The target is a JAB domain-containing protein, or possibly one domain of it: MIEAGVVIDTDGKPIHWHLPPGRSGGSLPDSRELWTIIWENRDRISGFAHTHPWNGDAWPSGTDITTFEAIEAALGRELSWWVVTLDQVALIRRDHDTHGPPYQWGVHKLRANEPEPAWVDRLRELSRGSTP

The starting binder is a nanobody: QVQLVESGGGLVQAGGSLRLSCAASGSTSNILVVGWYRQAPGKERELVAAILIDSGSTYYADSVKGRFTISRDNAKNTVYLQMNSLKPEDTAVYYCAALKGGPFQLYWGQGTQVTVSS

The predicted pose of the binder on its target:
């Protein structure tokens, strides 16, 4: 089981599947290619999803949060971040219901009665084994 | 690690110009983008301008388009912000920041004050 990522547009459609060399069960390396895709699509990107390739809690790590903050600051805008485990999906965003900036991170784990985004099944597939 | 040192801030009358410099030192390989940010008291920090190091592609916030120009001198590891036609609302602490890959991490300078008097 290895990590995989996807850049998602404002219509919820994949722009770019991020499957860099050196990805593992515990890491998803960045790349110049990933940054270039994010930068060039900055007006139409909604967010980025990546897998934690295990069953259980879809919670962002401290390293994930550091990356979210760096990318949002570099772009000058907020994004939707998704963490996907084998059995859970979480959406991570700045929580605008909190009292003023800087806004805290909010985590919404999808409930059993909420449909998963259409790209989730493919992302999990790419995380389960060797690249086809 | 990357160290960023800003210079060129100061007090200027409205309509005037300043040129900010951001000199990078240390492990400067794999810097992907350098940006200038500003923060006025009680306001959120905002991205003002950015330049991709490899391609030279630039970005400007709407509030500064046509007045500010970002540029680079790769031989000196330095990025510049030329600020023309300055307005009192440009008053802020200006920070440079560099996004480095492997892993993605943003490094900040300590900031330089720009004050535009009316």

Residues are numbered sequentially along each chain, not by an antibody scheme. The site is mostly helical: the target's L34, W35, W39, A70, I71, A73 and A74 form a nonpolar surface, with D30, S31 and R32 at a polar edge. All structures are computed, and every verdict on binding rests on a prediction about the interface, not a measurement. Each round makes one substitution in the parent, the best design so far.

## Round 1

What does L99->Y do in the binder's CDR3?

Prediction: It is expected to reduce affinity sharply. Leucine lies against the target's W35, A70 and A74, whereas tyrosine yields no reliable model of the complex. The ring may be too bulky here.

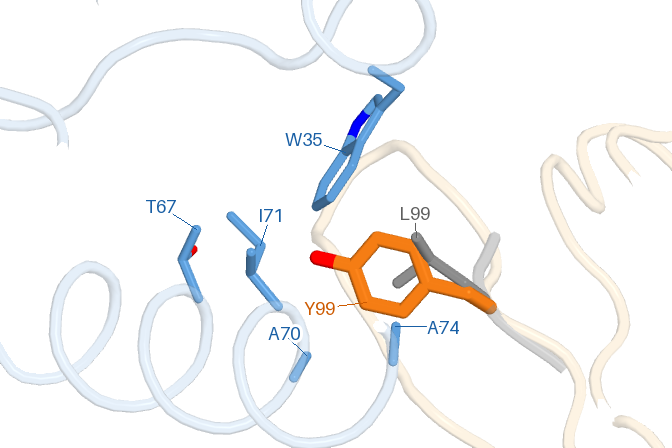
L99->Y near the target's W35, A70 and A74, with the old side chain gray, the new one orange and target residues blue. These views use one predicted model apiece and draw its polar contacts as dashes; the text follows the consensus of the predictions, so the two can differ.

## Round 2

How does L106->I, also in CDR3, fare?

Prediction: The predicted effect is positive. Isoleucine keeps leucine's contacts with the target's A70 and A73 and adds A74. Branching closer to the backbone may suit this alanine-rich helix face. I106 is carried forward.

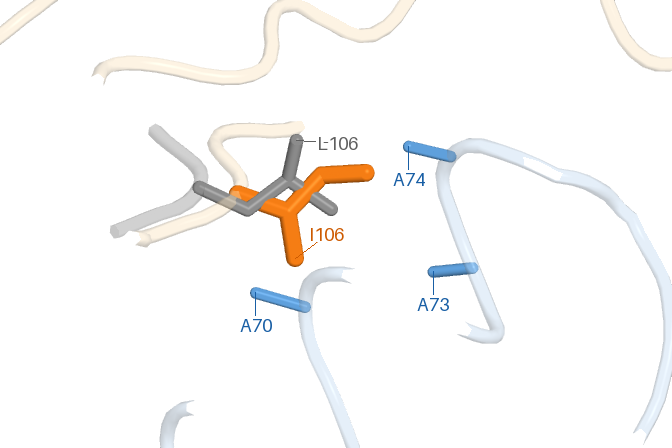
L106->I beside the target's A70, A73 and A74.

## Round 3

What follows from F104->R in CDR3?

Prediction: This is predicted to weaken binding greatly. Phenylalanine touches the target's D30, L34, W35, T67 and I71, and its backbone hydrogen-bonds to D30. Arginine cannot be placed with confidence, perhaps because its charge suits this largely nonpolar pocket poorly.

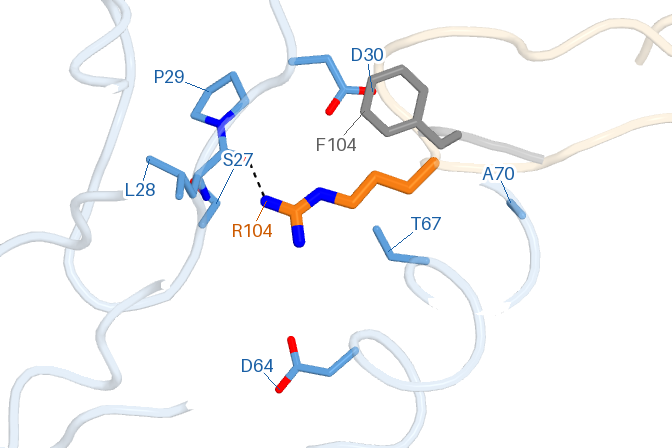
F104->R with the target's D30, D64 and T67.

## Round 4

How does G102->Y change things in CDR3?

Prediction: The variant is predicted to bind better. Glycine offers only a backbone hydrogen bond to the target's D30. Tyrosine instead rests against D30, S31 and R32 and hydrogen-bonds to the R32 backbone. This likely outweighs two lost contacts, binder F104 with target T67 and binder I106 with target A74. Y102 joins the parent.

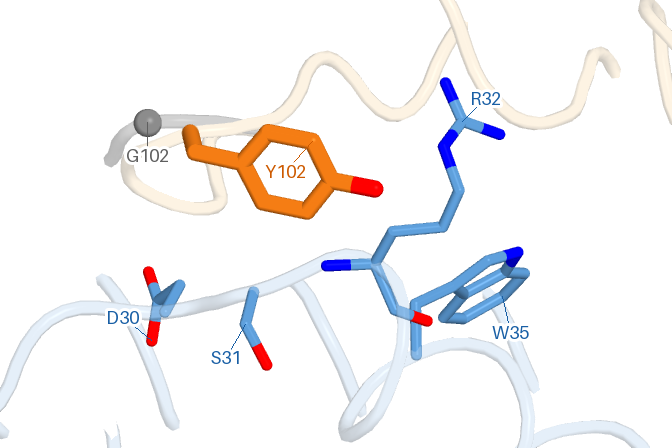
G102->Y alongside the target's D30, S31 and R32.

## Round 5

What about V33->M in CDR1?

Prediction: The predicted effect is neutral. Methionine keeps valine's contacts with the target's W35 and W39 and also reaches A74. Elsewhere, gains and losses may cancel: the binder's N30 and L32 engage the target's R32, while its E44 and L47 leave the target's P101 and G76. V33 stays.

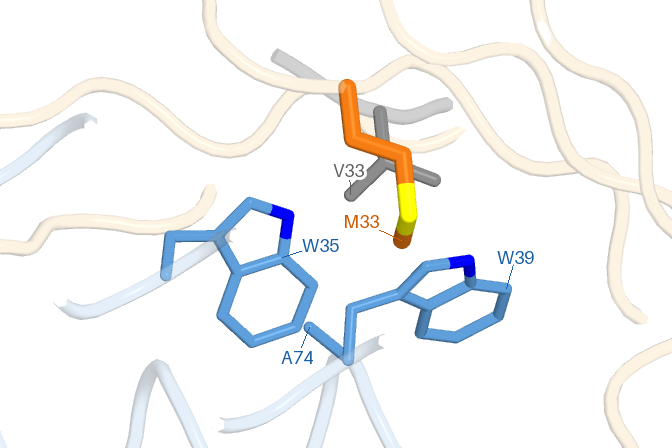
V33->M among the target's W35, W39 and A74.

## Round 6

How does the binder respond to L99->V?

Prediction: The substitution is predicted to be very harmful. Valine retains the target's A74 but loses W35 and A70, and the binder's F104 trades target L34 for T67. Taken with tyrosine, this suggests a space closely matched to leucine.

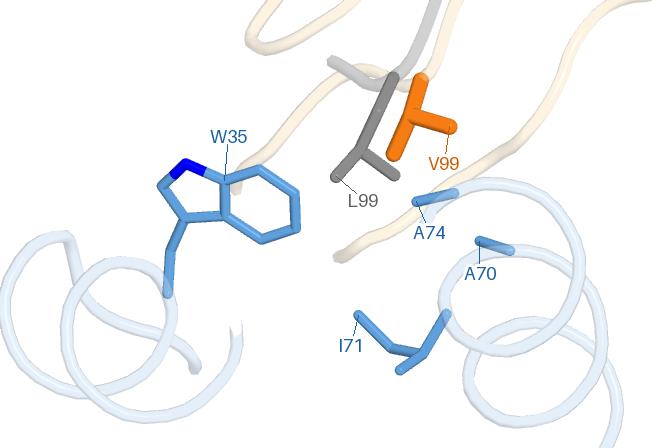
L99->V facing the target's W35, A70 and A74.

## Round 7

What is expected of F104->N?

Prediction: The predicted effect is strongly negative. Asparagine hydrogen-bonds to the target's D30 and touches T67, but gives up the ring's contacts with L34, W35 and I71. A small polar group probably leaves the pocket underfilled.

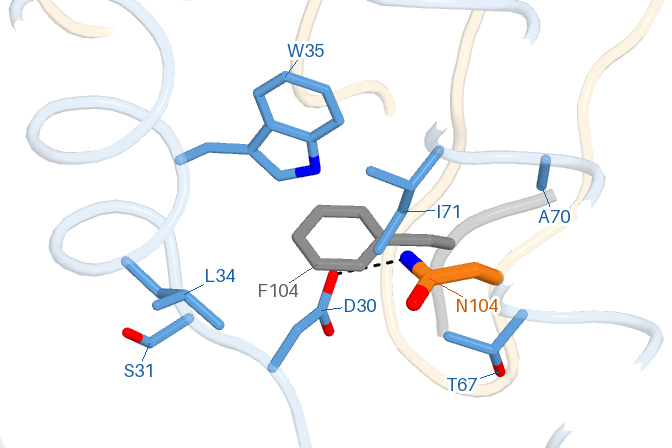
F104->N with the target's D30, L34, W35, T67 and I71.

## Round 8

Where does Y102->H leave the binder?

Prediction: It is predicted to bind worse. Histidine hydrogen-bonds to the target's D30 through both backbone and side chain, but lacks tyrosine's contacts with S31 and R32. Covering this edge seems to matter more than bonding to D30.

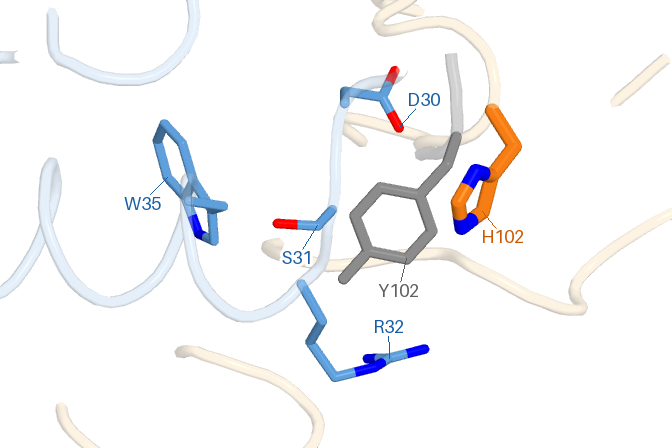
Y102->H by the target's D30, S31 and R32.

## Round 9

What does F104->Y do?

Prediction: A large loss of affinity is expected. Tyrosine still touches the target's D30, W35 and I71 and adds hydrogen bonds to the S31 and W35 backbones. However, it loses L34, and the binder's Y102 stops packing against target R32. Accommodating the hydroxyl may disturb the ring's fit.

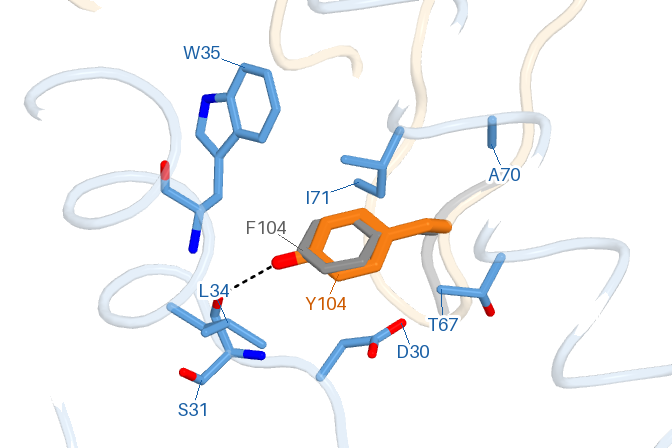
F104->Y amid the target's S31, L34, W35 and I71.

## Round 10

And F104->L?

Prediction: Leucine is predicted to weaken binding substantially. It preserves the contacts with the target's D30 and I71 but misses L34 and W35. Being nonpolar is apparently not enough without phenylalanine's size and flat shape.

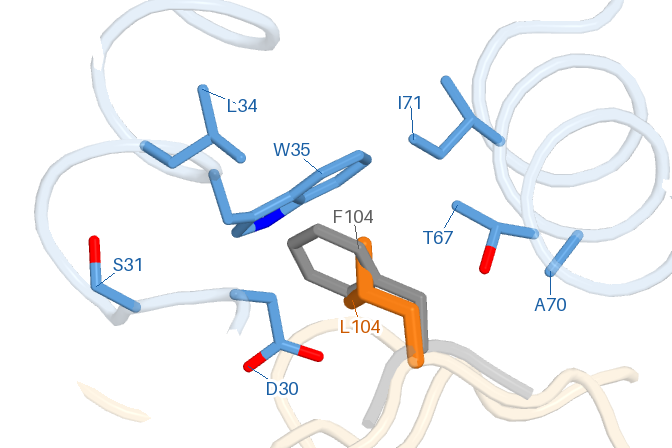
F104->L near the target's D30, L34, W35 and I71.

## Round 11

How does F104->R fare now that the parent carries Y102?

Prediction: Again the predicted effect is severely negative. No dependable model emerges to compare with phenylalanine's contacts at the target's D30, L34, W35 and I71. The nearby tyrosine does not appear to make a charge acceptable here.

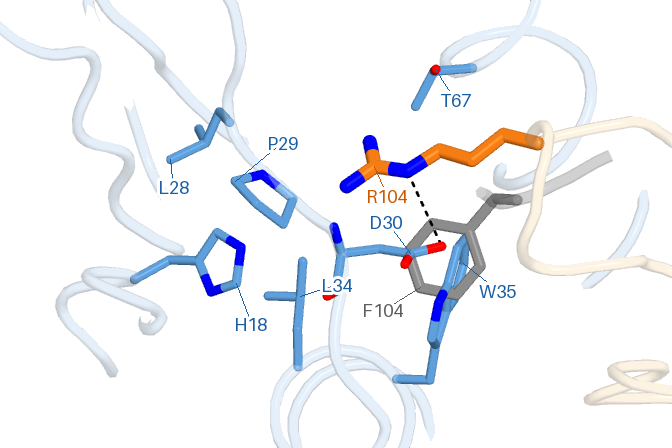
F104->R with the target's D30, L34, W35 and T67.

## Round 12

What comes of L52->I in CDR2?

Prediction: It is expected to reduce affinity. Both isomers lie against the target's W39, so the contacts do not explain the difference. Leucine may simply meet the indole ring at a better angle.

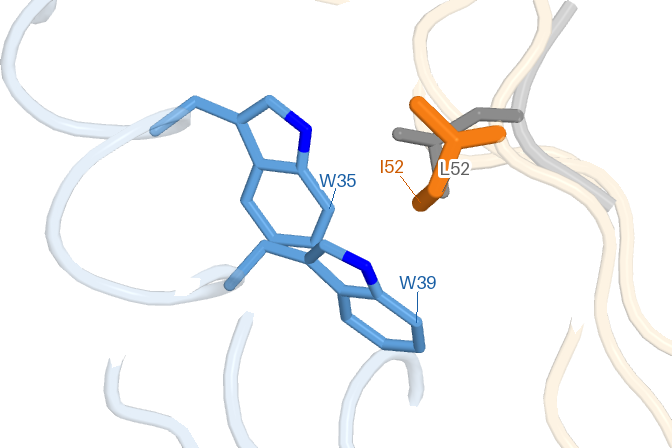
L52->I next to the target's W35 and W39.

## Round 13

What happens with I106->L, which restores the starting residue?

Prediction: The reversal is predicted to be harmful. In this parent, either residue touches the target's A70 and A73, leaving no obvious cause. Isoleucine's advantage therefore seems not to depend on the A74 contact from round 2.

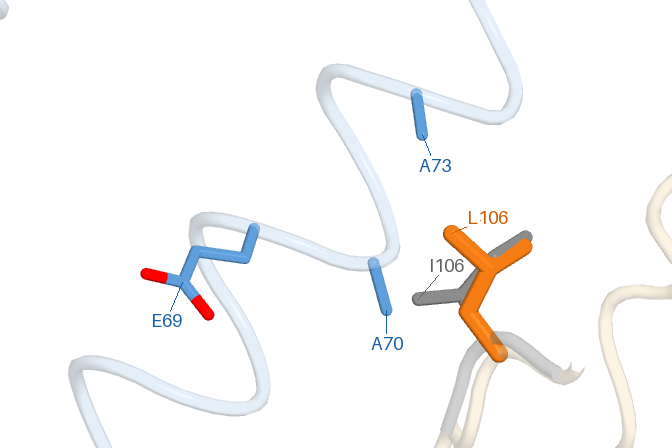
I106->L against the target's E69, A70 and A73.

## Round 14

How does Y102->L compare with the parent?

Prediction: This variant is predicted to bind worse. Leucine touches the target's D30 and makes a backbone hydrogen bond to it, but loses S31 and R32. The binder's L32 picks up target R32, apparently without compensating.

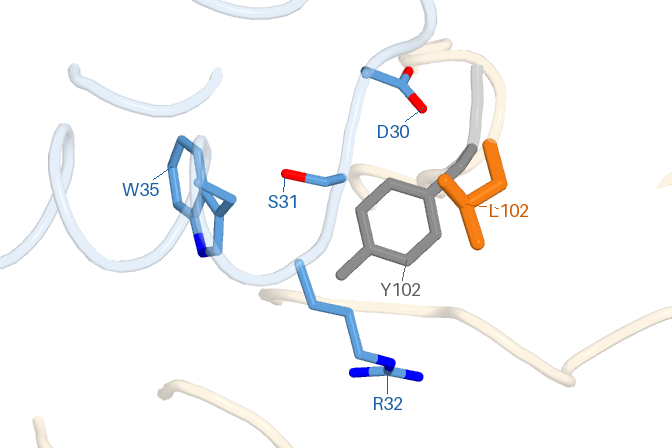
Y102->L at the target's D30, S31 and R32.

## Round 15

What does V33->L bring to CDR1?

Prediction: It is expected to enhance affinity. Leucine touches the target's W35 and W39, just as valine does, so the contacts alone give no reason. It may fit the two rings more snugly than valine or the flexible methionine. L33 is kept.

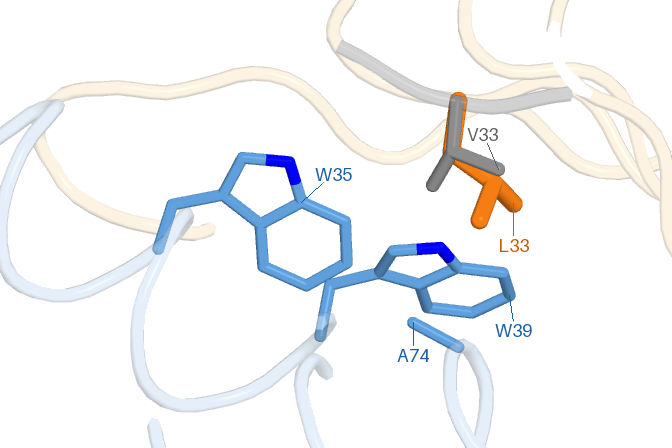
V33->L beside the target's W35, W39 and A74.

## Round 16

What is the effect of Y102->M?

Prediction: The predicted effect is negative. Methionine makes only a backbone hydrogen bond to the target's D30, despite small gains elsewhere in the binder. Like histidine and leucine, it misses S31 and R32, which points to those contacts as tyrosine's advantage.

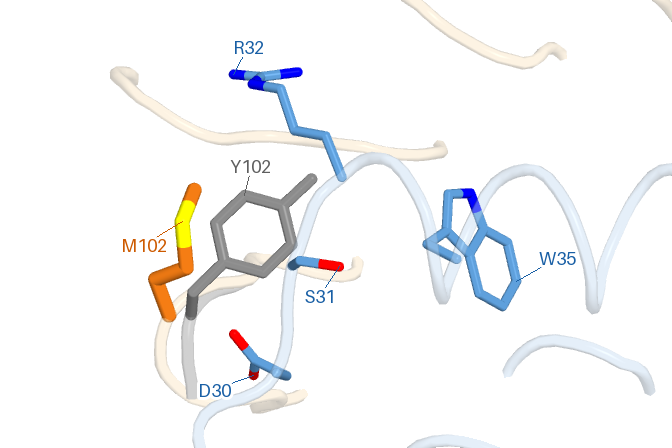
Y102->M close to the target's D30, S31 and R32.

## Round 17

How does I106->L fare with L33 in place?

Prediction: It is again predicted to weaken binding. Leucine holds the target's A70 but this time loses A73, consistent with isoleucine fitting the helix more closely.

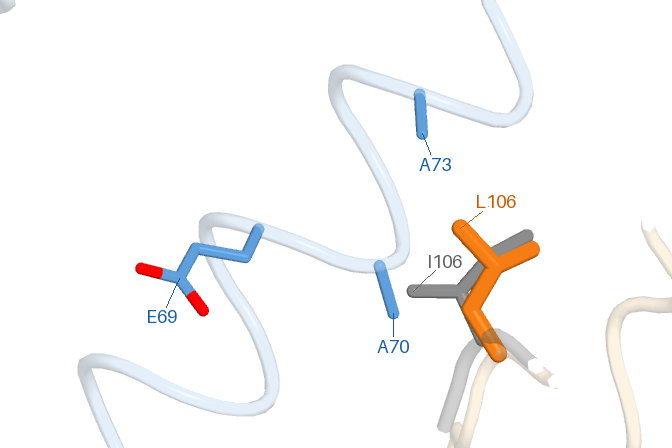
I106->L opposite the target's E69, A70 and A73.

## What the predictions favor

The best design carries V33->L, G102->Y and L106->I, and is predicted to bind far better than the start, with a confidently modelled interface: QVQLVESGGGLVQAGGSLRLSCAASGSTSNILLVGWYRQAPGKERELVAAILIDSGSTYYADSVKGRFTISRDNAKNTVYLQMNSLKPEDTAVYYCAALKGYPFQIYWGQGTQVTVSS

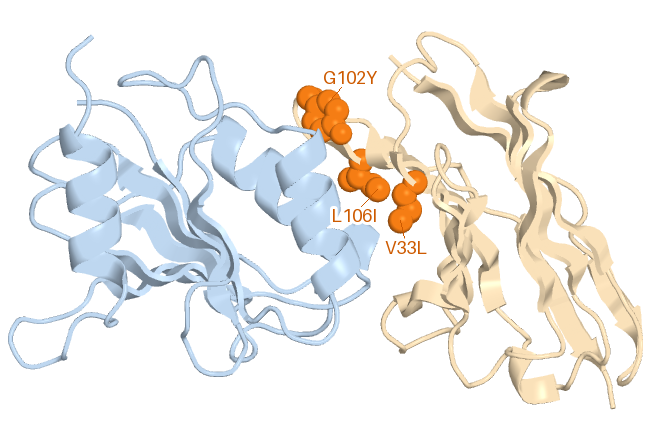
The whole final complex, with the target pale blue, the binder pale orange and side chains that differ from the start as orange spheres.

The predictions favor closely fitted nonpolar side chains, with CDR3 carrying much of the interface. Binder position 104 needs phenylalanine against the target's L34, W35 and I71, and position 99 needs leucine against W35, A70 and A74. Every replacement tried at these two positions is predicted to be very harmful.

Around this core, the models prefer leucine at binder position 33 against the target's W35 and W39, leucine at 52 against W39, and isoleucine at 106 against A70 and A73. At the polar edge, they favor tyrosine at binder position 102, spanning the target's D30, S31 and R32. The binder's D54 salt bridge to target R32 and its Y37 hydrogen bond to the target's A73 backbone are present in the final model but untested.

The predictions argue against charged, polar or smaller side chains at binder position 104, much larger or smaller ones at 99, and ones that miss the target's R32 at 102. Extra hydrogen bonds do not appear to repay lost packing, and even leucine and isoleucine should not be treated as interchangeable.